# Designing a nanobody against Nocardiopsis PhoE

The target was the broad specificity phosphatase PhoE from Nocardiopsis, possibly just one domain of it. The site was mostly helical, with a charged patch beside a more hydrophobic surface.

Target sequence: MSEQPVVQPLEAPLIPRPDPNPTTLRAAVAQVAPSRLKEFDTSLLEASTKAQANQSIGPLWLFCRSWAQKVQVQRYPDVARRLDEMVARVEQGHSESIEALTEVSRILAWADAELDK

Starting nanobody (VHH): QVQLVESGGGLVQAGGSLRLSCAASGSISSNIIMGWYRQAPGKQRELVAAIFSDGRTNYGDFVKGRFTISRGNAKNTVYLQMNSLSVEDTAVYYCAAWDLSEYGLVSLYWGQGTQVTVSS

Predicted starting complex, target first:
Amino acid sequence: MSEQPVVQPLEAPLIPRPDPNPTTLRAAVAQVAPSRLKEFDTSLLEASTKAQANQSIGPLWLFCRSWAQKVQVQRYPDVARRLDEMVARVEQGHSESIEALTEVSRILAWADAELDK
Amino acid sequence: QVQLVESGGGLVQAGGSLRLSCAASGSISSNIIMGWYRQAPGKQRELVAAIFSDGRTNYGDFVKGRFTISRGNAKNTVYLQMNSLSVEDTAVYYCAAWDLSEYGLVSLYWGQGTQVTVSS
């Protein structure tokens, strides 16, 4: 089996990586993915409601981790376009589904690993 | 928020079979793909099999008809039937779930992994 390509953004990011808290992440989403702000706000309300119900910060931590990963992708326009293209292929074509799913997985794993640096 | 728990790994002789299971819990969307990756020591993680919400299945080329992925009755459990195992199949097998429900916002979840060891 041939080696998989390394995720390698072609250009500098649009913004520095934000700290993973709701206020900073919302500002980042407004800058790099403003069309996603409604989804961000809805998800924050859900996570906050769960945190209160559970008396635990866990749901908010997971919310922040998830959106930090999404921002990591979105702050690199070439990576974001590649992800969107691969997701579309997963949803549309059987013959391309496994290869596209592999690439989606590589991009998301890269974004997650970058958050730990 | 999805949690994945694998089971069924272990030691088996070459030519033998194992059946892996993965149970998903938490907020399961209607558009979730589930599957299996594996990682041998010193190797990159590679896709073994995936099963889509509509029942379609895909396999890595190295599988060559030896493995079968299937979904349980509740659709929150997937199985990997592995037959004709060889030493090259020795790896940690990870359950994975892709949630595509949020148009352009993709979530990927991993299990902790289960060891499969094939002895000659």

All structures and binding effects here were computed, not measured. Numbering runs sequentially along each chain rather than following an antibody scheme, and every edit was on the binder.

Initially, the binder's CDR3 reached from target R36 and K70 across to V87, L101 and L108. Binder I33 also touched target L101, binder L47 and N58 lay against target I98, and binder Y37 and W98 hydrogen-bonded to target S105. Each candidate was built on, and compared with, the best design so far, called the baseline.

## CDR3 and the CDR2 flank

With L105->T/L108->Q, predicted affinity increased. Binder L105 had rested against target R36, W67 and K70; threonine gave up W67 but hydrogen-bonded to target E39. Binder Q108 traded packing on target L108 for a hydrogen bond to target S105. Nearby, binder S101 and Y103 picked up target E39, and binder V106 reached target L83. Polar side chains probably suited these polar partners, though neither edit was tested alone. Both entered the baseline.

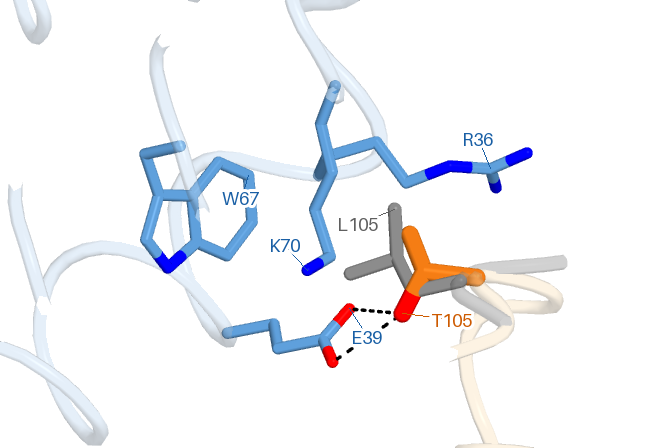
Binder L105->T, with the old side chain gray, the new one orange, and target R36, E39, W67 and K70 blue. These views use one predicted model apiece and draw its polar contacts as dashes; only those that persist from model to model count as bonds in the text.

N58->H left computed binding about level. Histidine lay against target I98 as asparagine had. New hydrogen bonds elsewhere, to target E46 and S97, may have been offset by losing the one from binder S101 to target E39. The baseline stood.

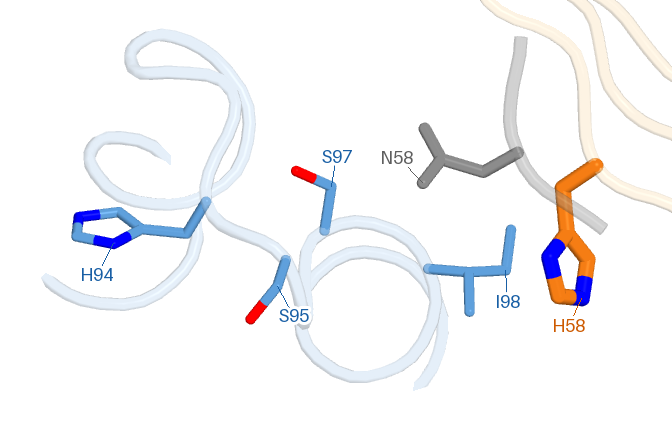
Binder N58->H beside target H94, S95, S97 and I98.

Predicted affinity was lower for S101->D/Y103->Q, which was dropped. Aspartate replaced serine's hydrogen bond to target E39 with a probably repulsive negative charge. Binder Y103 had leaned on target K38 and E39 and bonded to R36 through its own backbone, whereas glutamine found no lasting partner. Either edit could have been responsible.

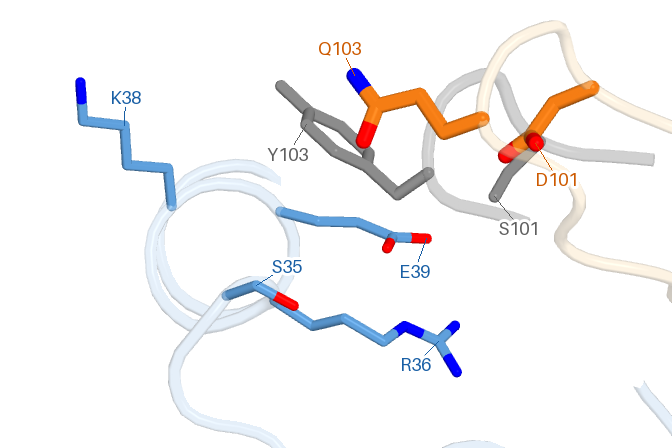
Binder S101->D/Y103->Q near target S35, R36, K38 and E39.

The candidate F52->V/Y103->N was far less likely to bind, by the model, and was discarded. Binder F52 had touched target V90, and binder Y103 target K38 and E39. Removing both rings plausibly cost packing, but no reliable binding orientation emerged, so the new contacts could not be read.

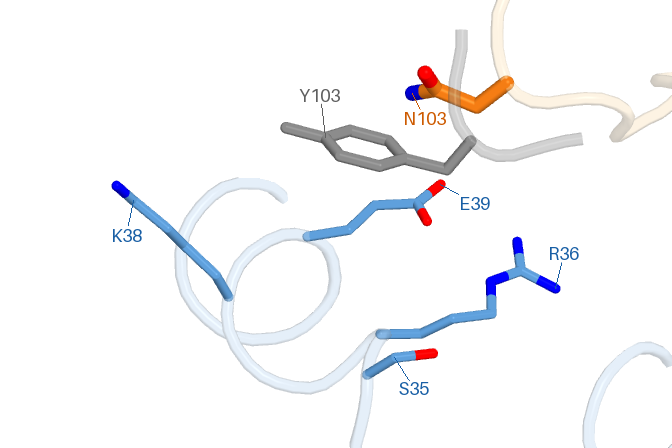
Binder Y103->N with target S35, R36, K38 and E39.

Computed binding went down with W98->F/T105->D, so neither was kept. Phenylalanine still met target L101 but lacked the indole NH to bond with target S105. Aspartate formed salt bridges to target R36 and K70, yet sat close to E39, which lost its hydrogen bonds from binder positions 101 and 105. In a patch of mixed charge, an acid may pay for the salt bridges it gains.

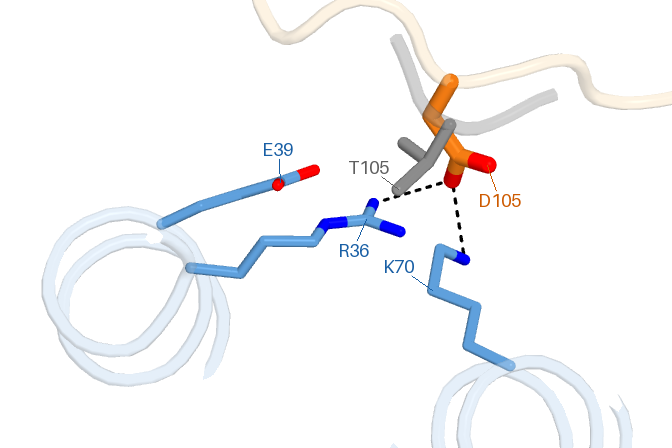
Binder T105->D among target R36, E39 and K70.

After S27->Y/V106->L, predicted affinity decreased, and the baseline stayed. Binder S27 had only grazed target K50, and tyrosine held no steady contact. Binder V106 had nestled among target L83, V87, V104 and L108, of which leucine retained only V104. Hydrogen bonds from binder W98 and S101 also disappeared. Leucine may have fitted this hollow poorly, although its effect was not isolated.

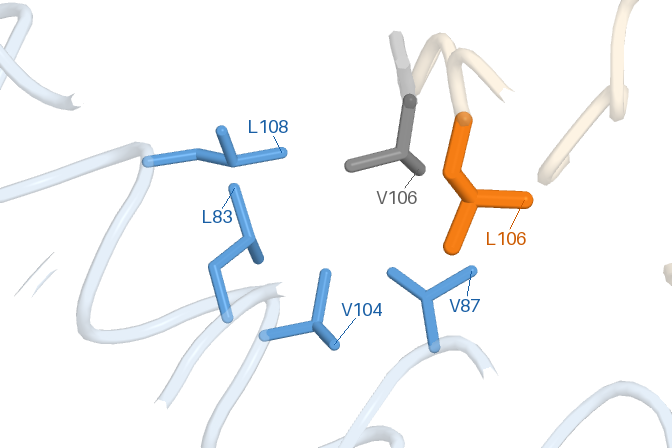
Binder V106->L with target L83, V87, V104 and L108.

N58->I made little difference to predicted affinity and was not adopted. Isoleucine kept target I98 and added S97, and binder R56 bonded to the backbone of target E91, but binder I33 came off target L101. Extra hydrophobic surface here apparently brought no net benefit.

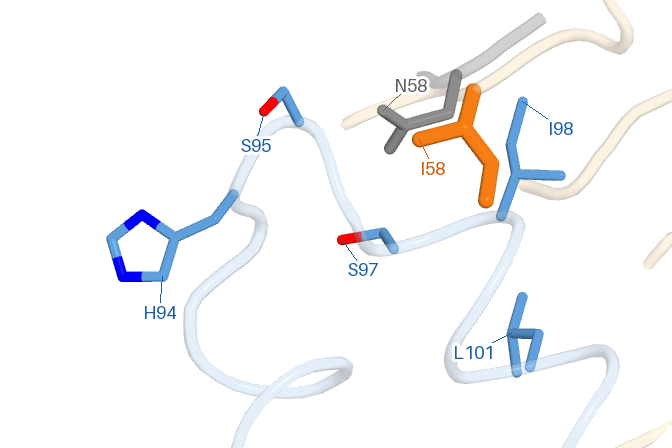
Binder N58->I near target S97, I98 and L101.

## The charged patch

S101->D/Y103->W was less likely to bind, by the model, and was set aside. Tryptophan lay against target R36 and E39, without tyrosine's K38 contact or backbone hydrogen bond. Aspartate again faced target E39 with a like charge, making it a shared suspect in both candidates that carried it.

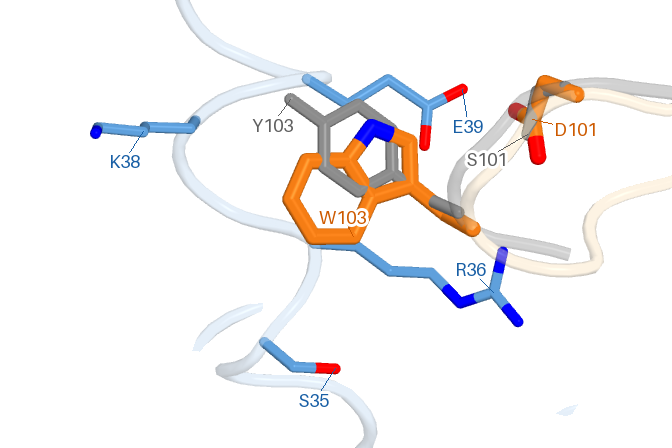
Binder S101->D/Y103->W beside target S35, R36, K38 and E39.

With S101->T alone, computed binding went down. Despite keeping a hydroxyl, threonine lost the hydrogen bond to target E39, and binder E102 now sat near that acid. Packing on target K70 and E91 also lapsed. The added methyl probably disturbed the loop's fit, and serine stayed.

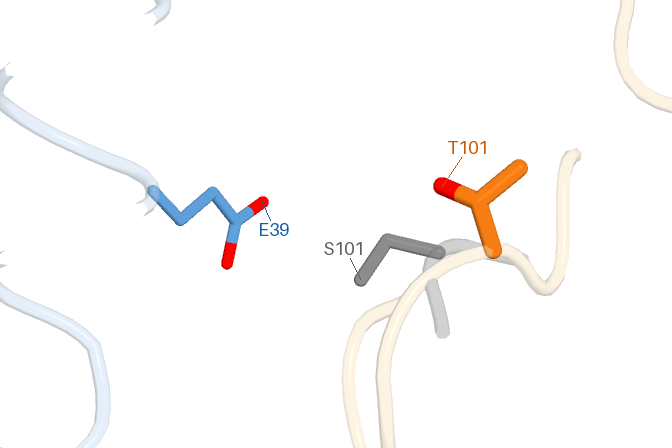
Binder S101->T and target E39.

Predicted affinity was higher with S107->T. Serine had scarcely reached target K70, whereas threonine hydrogen-bonded to it, although binder L100 slipped off target E91. Here the branched side chain may have held its hydroxyl toward the lysine. This became the baseline.

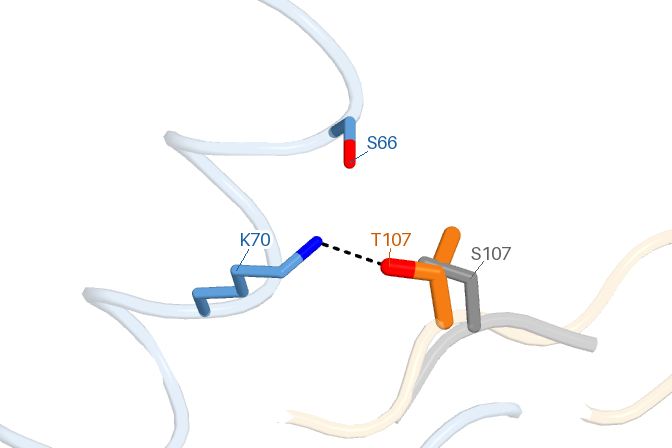
Binder S107->T next to target S66 and K70.

## Around target S97, I98 and L101

Computed binding went up with N58->D, which was carried forward. Aspartate kept the packing on target I98 and added a hydrogen bond to its backbone. Binder L47 also reached target L101, and the backbone of binder G104 bonded to target R36. A carboxylate readily accepts hydrogen bonds from backbone NH groups, which could explain why it helped where histidine and isoleucine had not.

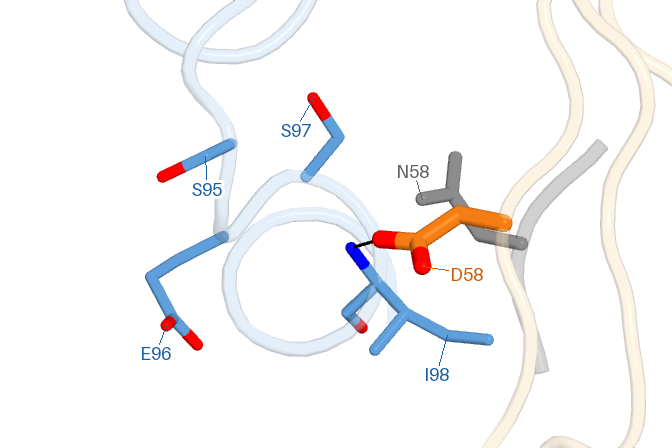
Binder N58->D beside target S95, E96, S97 and I98.

For I33->E/F52->H, predicted affinity decreased sharply, and the pair was rejected. Binder I33 had touched target L101, and binder F52 had covered target V90, S97 and L101. The candidate could not be placed with confidence, so it is only an inference that this largely nonpolar surface disfavored the added charge and polarity.

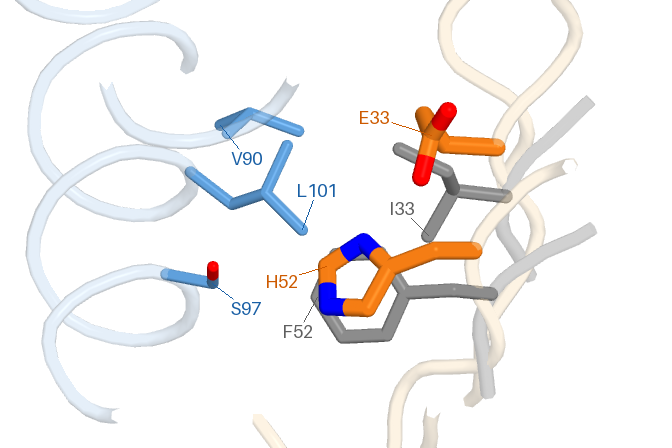
Binder I33->E/F52->H with target V90, S97 and L101.

R56->H/T107->M gave much lower predicted affinity, leaving the baseline unchanged. Arginine had lain against target G93 and hydrogen-bonded to S97, while histidine merely brushed H94. Methionine, lacking a hydroxyl, lost the bond to target K70, and CDR3 contacts with target R36, E39 and L83 also loosened. Each edit removed a polar anchor, so their shares could not be separated.

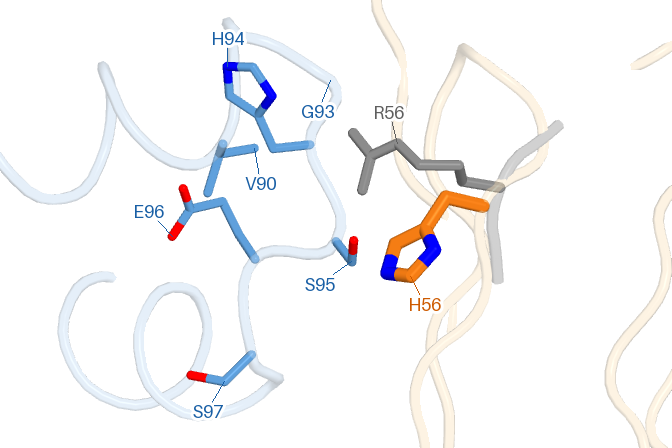
Binder R56->H near target G93, H94 and S97.

## The helical face under CDR3

W98->F on its own made computed binding go down, and tryptophan was retained. Phenylalanine kept target L101 and added V104, but lost the hydrogen bond to target S105. That bond seemed worth more than the extra packing, and its loss may have contributed to the earlier W98->F/T105->D result.

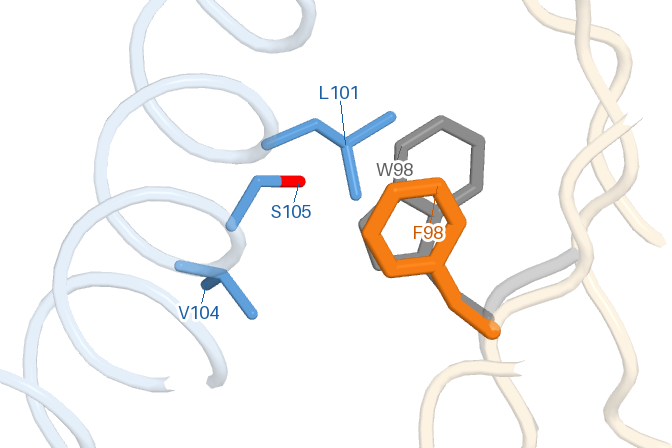
Binder W98->F against target L101, V104 and S105.

With Q108->S, the nanobody was far less likely to bind, by the model. Glutamine had packed and hydrogen-bonded at target S105, which serine hardly touched. Binder S101, Y103 and G104 also lost contacts with the charged patch, suggesting that glutamine's reach steadied the whole loop. The edit was dropped.

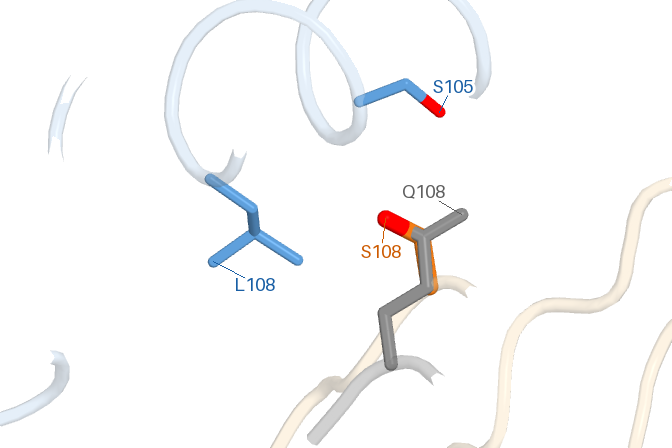
Binder Q108->S opposite target S105 and L108.

Predicted affinity increased with Y59->I/L100->I, and both joined the baseline. Binder position 59 only skimmed target I98 before and after. Leucine at 100 had touched target E91, and isoleucine added V87. Binder D58 gained a bond to the backbone of target S97, while binder G104 lost its bond to target R36. Better hydrophobic fit, a resettled CDR2 or both could account for the gain.

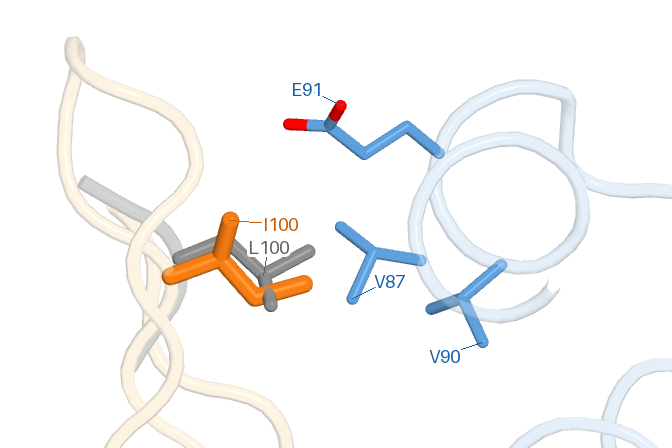
Binder L100->I with target V87, V90 and E91.

T107->W left predicted affinity essentially unchanged. Tryptophan exchanged threonine's hydrogen bond to target K70 for one to E39 and spread over S66, W67 and K70. The backbone of binder V106 picked up target K70, but binder I33 left target L101 and binder V106 left target L83. These shifts may have cancelled, and threonine stayed.

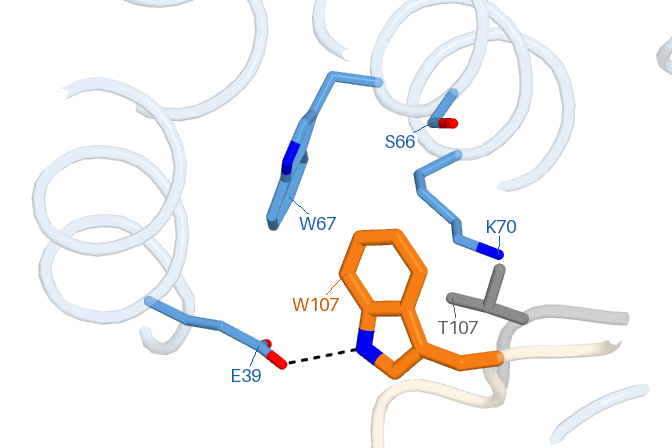
Binder T107->W among target E39, S66, W67 and K70.

## The whole interface

The best design carried N58->D/Y59->I/L100->I/L105->T/S107->T/L108->Q. Its predicted affinity was far higher than the starting nanobody's, and its interface was modelled with confidence.

Final sequence: QVQLVESGGGLVQAGGSLRLSCAASGSISSNIIMGWYRQAPGKQRELVAAIFSDGRTDIGDFVKGRFTISRGNAKNTVYLQMNSLSVEDTAVYYCAAWDISEYGTVTQYWGQGTQVTVSS

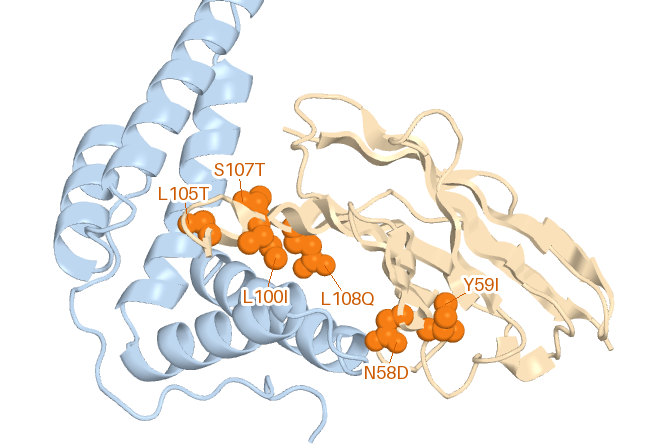
The final complex, with the target pale blue, the binder pale orange and side chains that differ from the start as orange spheres.

At the target's charged patch of R36, K38, E39 and K70, the predictions favored small, neutral hydrogen-bonding side chains, namely binder S101, T105 and T107, with Y103 packed alongside. Target S105 was best served by binder Y37, W98 and Q108, polar groups with enough reach. Around target S97 and I98, the model preferred aspartate at binder 58, with R56 retained. On the hydrophobic face, it favored keeping binder I33, L47, F52, I100 and V106 nonpolar, though the evidence there came from contacts and paired edits.

The predictions argued against shortening binder Q108, removing the hydrogen-bond donor of W98 or adding a methyl to S101. Paired edits further suggested avoiding acids beside target E39, polar replacements at binder 33 and 52, loss of the rings at 52 and 103, and a larger side chain at 106.